The target is a carboxymuconolactone decarboxylase family protein from Enterobacterales.

Target sequence: PALANALSALSIEVAKTSIDPALKHLIDIRVSQLNGCTFCLDMHSKESKIAGERELRLYHLAAWRESPLFSAREKAALAFTEALTQIGV

Starting binder sequence: QDFLDALFAADDDDDDDDDEKGYLAQVIISAAAPILKVLFQLLDKELEEEFKKNPSSSLSRLAYRWKHKRLKTKLKSVIVLLALDILENV

Predicted structure:
Amino acid sequence: PALANALSALSIEVAKTSIDPALKHLIDIRVSQLNGCTFCLDMHSKESKIAGERELRLYHLAAWRESPLFSAREKAALAFTEALTQIGV
Amino acid sequence: QDFLDALFAADDDDDDDDDEKGYLAQVIISAAAPILKVLFQLLDKELEEEFKKNPSSSLSRLAYRWKHKRLKTKLKSVIVLLALDILENV
């Protein structure tokens, strides 16, 4: 309960960051995939599509390293995401 | 051609900022690692104790597993986004 409340407060701080929404969605989806959370994946994928994300980019996300659909900045963010997500596994 | 350049820009001669951000990213990852390990251990412990309190049904166990998986996923996502914000702004 205390940890869940702290996570909600931190989510408010995430909303204040200057990171563009499209990149936030990609990161959320990739974390969901790596962690195997289908509820999370369903929610974030739907949010991303509502925000206008291309379906092909979502299909490629699991293999983002070889995909021509992501910018260098997006790939750097995804690499960072994977490094942090693998901690503690 | 510029498509190919955009795809692989990070593996070539980028500006000096990339070298410093790479180093800073490594520092952030090193600092976050022990914190995340402790937090994951605490979440795993909560799951174990919830199972002990309510061992009765497989549906109950699935519900607890899914709750903790959601919390772990949220924690990782929040940490990644906050750390990335720090990295991109200094």

Every structure and every change in binding described here is predicted by computation, not measured.

The first trial, L7Y, leaves predicted affinity about where it was. Leu7, in the binder's first helix, has no consistent contact with the target, while the larger tyrosine reaches target Arg73 and Ala76. The added contact brings no clear benefit, and the starting design remains the current lead.

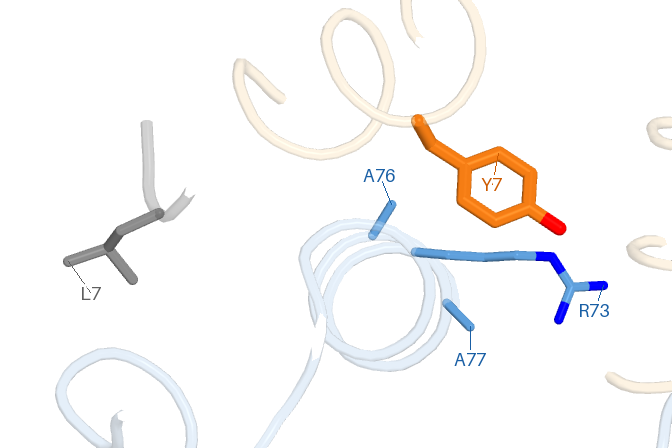
L7Y near target Arg73 and Ala76, with the old binder overlaid on the new pose; in all close-ups the old side chain is gray, the new one orange and target residues blue. These views use one predicted model apiece and draw its polar contacts as dashes; the description keeps to bonds found in a majority of the models.

With I29L, computed binding holds steady. Ile29, in the binder's second helix, lies against target Phe80 and Leu84, and leucine keeps both while adding Ala83. This hydrophobic patch seems to accept either branching pattern. The mutation is not kept.

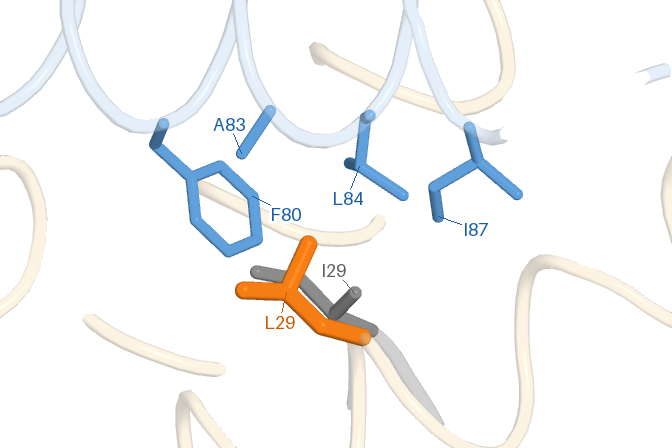
I29L beside target Phe80, Ala83, Leu84 and Ile87.

L84K sends predicted affinity sharply down. The binder's Leu84, in its third helix, nestles among target Ile19, Ala77 and Phe80. With lysine there, no reliable bound arrangement is predicted, so its contacts cannot be described. The likely cause is the cost of burying a charge among nonpolar side chains.

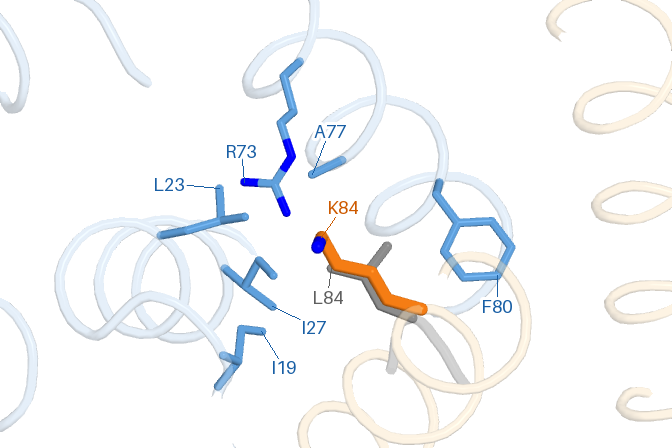
L84K with target Ile19, Leu23, Ile27, Arg73, Ala77 and Phe80.

Computed binding goes up with V80A. Val80, in the binder's third helix, touches target Ile27, Thr81 and Leu84, whereas alanine meets only Thr81. Nearby, binder Thr73 gains target Ser32 and binder Lys76 gains target Val31, although Lys76 loses its hydrogen bond to the target's Thr85 backbone and binder Leu36 leaves target Ile87. Valine may be a little too bulky here, with alanine letting the helix settle more comfortably. The V80A design becomes the current lead.

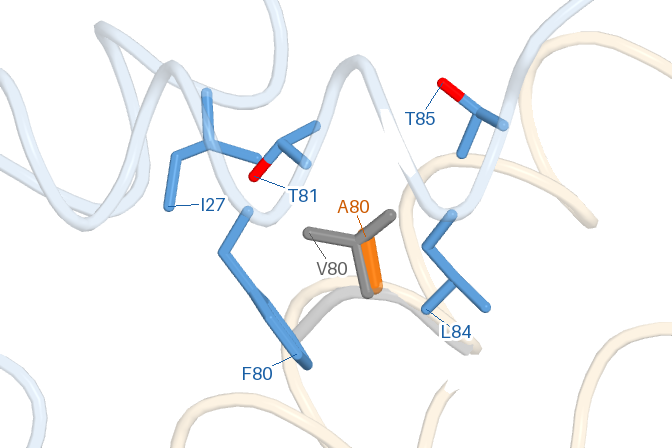
V80A facing target Ile27, Phe80, Thr81, Leu84 and Thr85.

Predicted affinity falls with T73D. The binder's Thr73, also in the third helix, hydrogen-bonds to target Asn35 and fits among Val31, Ser32, Cys37 and Cys40. Aspartate bonds to both Ser32 and Asn35 but gives up Val31. The extra hydrogen bond probably cannot pay for losing threonine's methyl group and stripping water from a carboxylate.

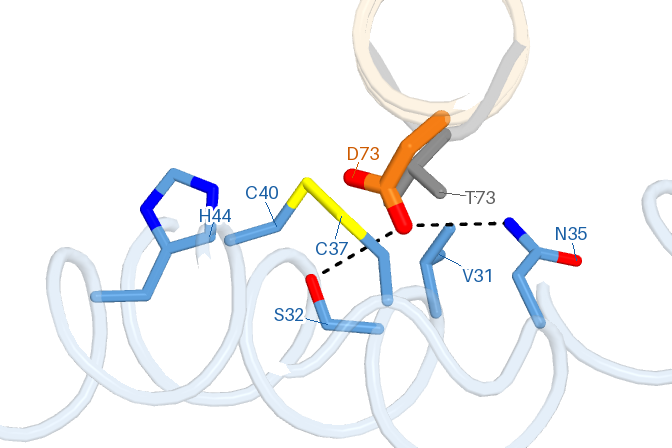
T73D among target Val31, Ser32, Asn35, Cys37, Cys40 and His44.

In the next trial, K69Y, computed binding goes down. Lys69, one turn earlier in the same binder helix, rests on the target's Gly36 and Cys37 loop and hydrogen-bonds to the Gly36 backbone. Tyrosine only grazes Asn35 and Cys37, which suggests that its rigid ring fits poorly against this loop.

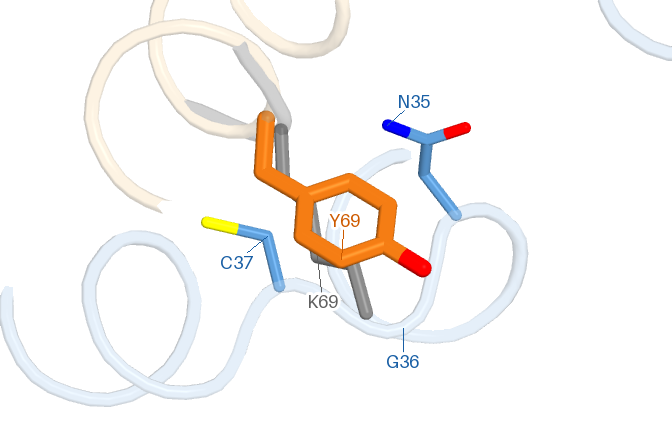
K69Y next to target Asn35, Gly36 and Cys37.

E46M brings a steep fall in predicted affinity. Glu46, in the binder's second helix, just brushes the start of the target chain, from Pro1 to Ala4, while methionine makes firmer contact with Leu3. These contacts do not explain the loss. One possibility is that glutamate's negative charge suits the partial positive charge at the start of a target helix.

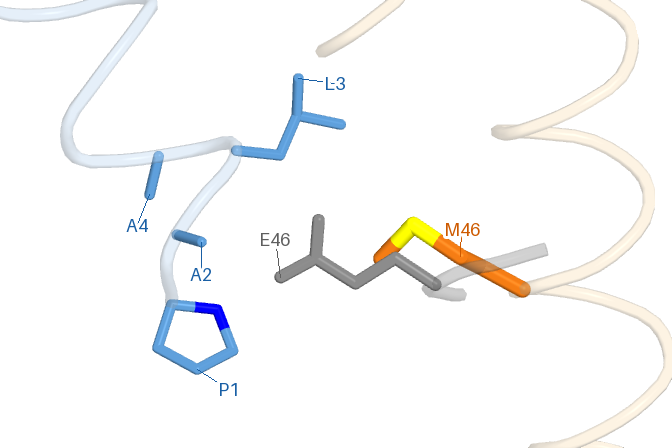
E46M by target Pro1, Ala2, Leu3 and Ala4.

Computed binding also drops a long way with L84V. At binder position 84, valine keeps target Ile19 and Ala77 but trades Phe80 for Ile27. Along the same helix, binder Lys76, Val78 and Leu82 lose target Val31, Val14 and Leu10 respectively. Gains elsewhere, including hydrogen bonds from binder Glu46 to the target backbone, do not compensate. Taken with L84K, this implies that the pocket needs leucine's reach and shape as well as its nonpolar character.

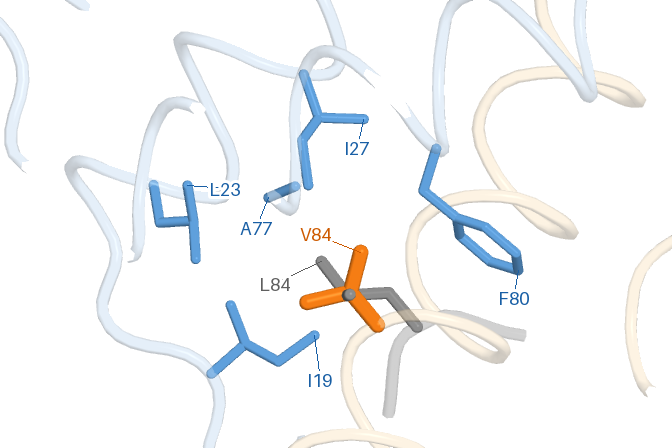
L84V with target Ile19, Leu23, Ile27, Ala77 and Phe80.

With S77W, predicted affinity falls heavily. Ser77, in the binder's third helix, hydrogen-bonds to target Asp28. Tryptophan retains a bond to Asp28, adds one to the Lys24 backbone, and spreads over Ser11, Val14, Ala15 and Ile27. However, binder Thr73 loses target Cys37 and binder Leu82 loses target Glu13. The large ring may wedge the helix out of position, despite all that it touches.

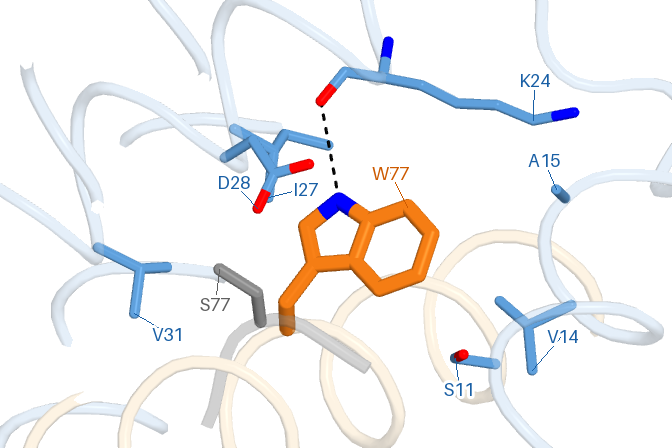
S77W amid target Ser11, Val14, Ala15, Lys24, Ile27, Asp28 and Val31.

The I29P trial lowers computed binding. Proline at binder position 29 touches target Phe80, Ala83 and Leu84, just as the tolerated leucine does. The difference therefore probably lies in the backbone, since proline lacks the amide hydrogen needed for regular helical bonding. Consistent with a distorted helix, binder Ala25, one turn away, loses target Phe80.

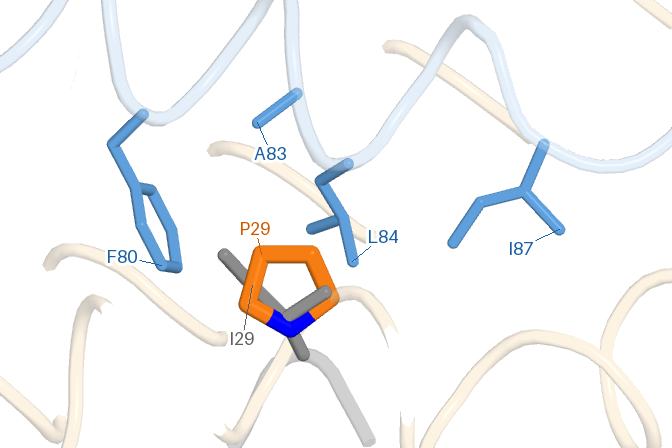
I29P beside target Phe80, Ala83, Leu84 and Ile87.

Predicted affinity falls for K76F. In the binder's third helix, Lys76 runs along target Val31, Asn35 and Thr85 and hydrogen-bonds to Asn35. Phenylalanine keeps these neighbors and adds Leu84 and Gly88, but cannot make that bond. Binder Ile29, Thr73 and Ala80 also each lose a contact. The site appears to prefer a flexible chain with a polar tip to a bulky ring.

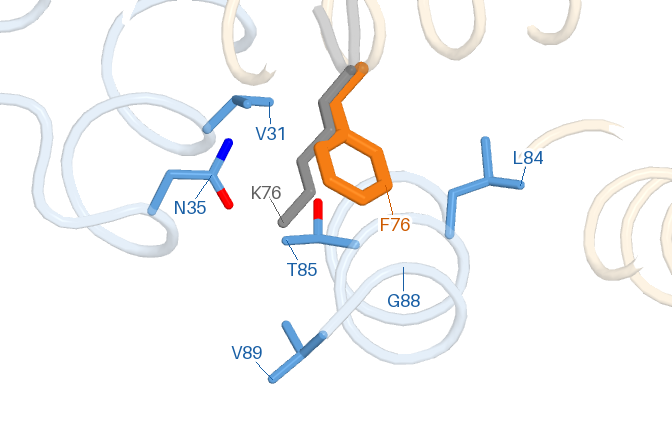
K76F with target Val31, Asn35, Leu84, Thr85, Gly88 and Val89.

With F3E, predicted affinity rises. Phe3, in the binder's first helix, sits on target Ala79 and Ala83, while glutamate instead forms a salt bridge with target Arg65. Binder Leu4 now covers target Ala79 and Phe80, and binder Leu7 reaches target Trp64. The helix seems to reposition, gaining a charge pair while leucine takes over the hydrophobic role. F3E/V80A is now the current lead.

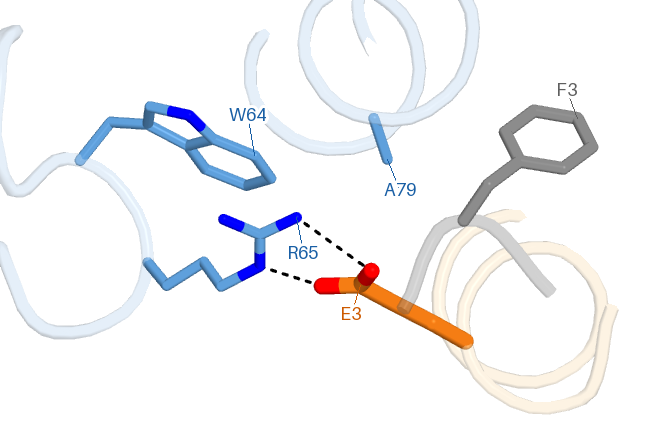
F3E near target Trp64, Arg65 and Ala79, with the old binder overlaid on the new pose.

A33R makes computed binding go up. Ala33, in the binder's second helix, touches only target Ile87. Arginine keeps that contact and hydrogen-bonds to the backbone of target Ala83. Binder Leu36, Lys37 and Phe40 also close around Ile87, though binder Leu7 leaves target Trp64. Arginine's long chain and hydrogen-bonding tip plausibly secure the end of this target helix and the loop that follows. The current lead becomes F3E/A33R/V80A.

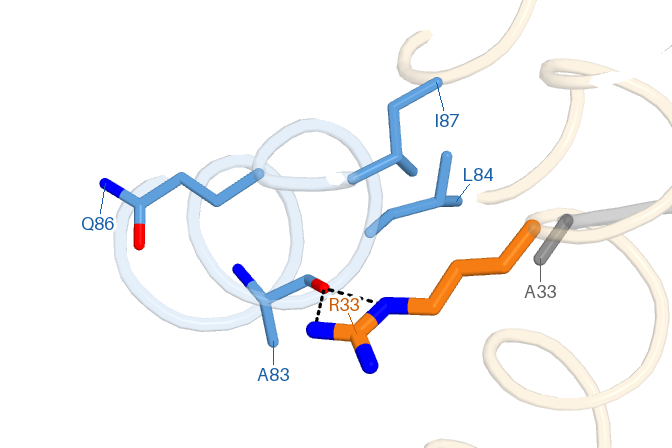
A33R alongside target Ala83, Leu84, Gln86 and Ile87.

Predicted affinity is essentially unchanged by L4Y. The binder's Leu4 lies on target Ala79 and Phe80, whereas tyrosine finds no lasting partner. The salt bridge from binder Glu3 to target Arg65 disappears too, as does binder Leu7's contact with target Lys75. The contacts do not show why these losses cost so little. The current lead keeps Leu4.

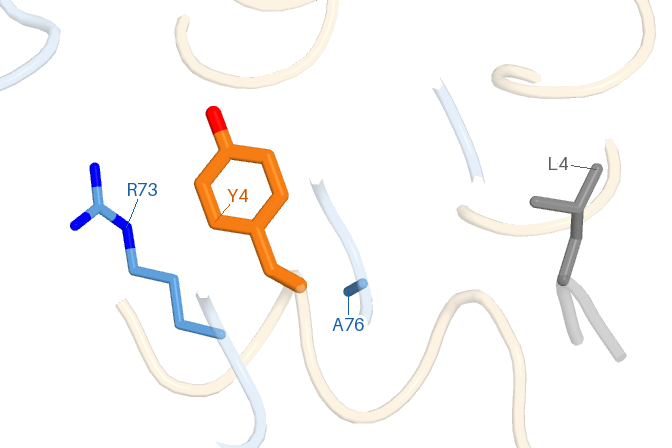
L4Y with target Arg73 and Ala76, the old binder overlaid on the new pose.

K69I makes little difference to computed binding. Isoleucine at binder position 69 gives up lysine's hydrogen bond to the target's Gly36 backbone but stays against Cys37. That bond thus looks dispensable, and the earlier loss with tyrosine more likely reflects poor fit against the loop. Lys69 is retained.

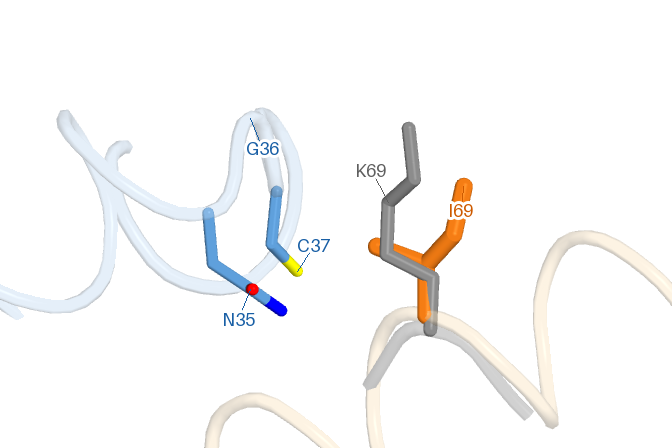
K69I next to target Asn35, Gly36 and Cys37.

With A32P, predicted affinity falls sharply. Alanine and proline at binder position 32 both touch target Leu84, yet the binder's first helix loses its Glu3 salt bridge to target Arg65 and its Leu4 contact with target Ala79. Since L4Y sheds those with little effect, the more probable cause is that proline disrupts the binder's second helix.

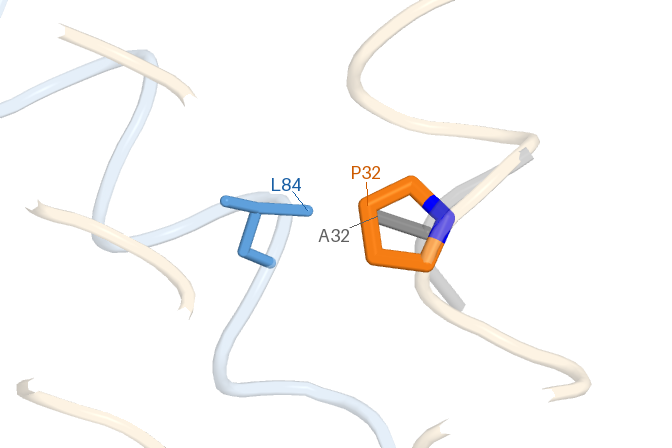
A32P against target Leu84.

The best design overall is F3E/A33R/V80A, with a confidently modelled interface and predicted affinity far above that of the starting binder.

Final binder sequence: QDELDALFAADDDDDDDDDEKGYLAQVIISAARPILKVLFQLLDKELEEEFKKNPSSSLSRLAYRWKHKRLKTKLKSVIALLALDILENV

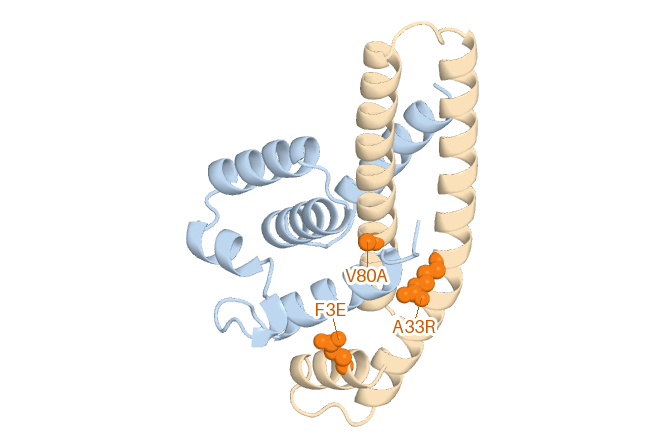
The whole final complex, with the target pale blue, the binder pale orange and the side chains changed by F3E/A33R/V80A as orange spheres.

The predictions favor a binder whose third helix fits closely against this target. Binder position 84 does best with leucine, filling the pocket of target Ile19, Ala77 and Phe80. Binder Val78, Leu81 and Leu82 cover the nonpolar surface around target Val14, though they are untested. Small residues suit binder positions 77 and 80: serine bonding to target Asp28, and alanine facing Thr81. Binder Thr73 and Lys76 pair nonpolar contact with hydrogen bonds to target Asn35, while position 69 accepts lysine or isoleucine.

In the binder's second helix, the predictions favor isoleucine or leucine at 29 against target Phe80 and Leu84, arginine at 33 reaching the target's Ala83 backbone, and glutamate over methionine at 46. Glutamate at binder position 3 helps, apparently by pairing with target Arg65, although the first helix's contacts seem less critical.

Computed binding argues against proline within the second helix, lysine or valine at binder position 84, aspartate at 73, and aromatic rings at 69, 76 and 77. At this target, touching more residues is a poor guide to predicted affinity.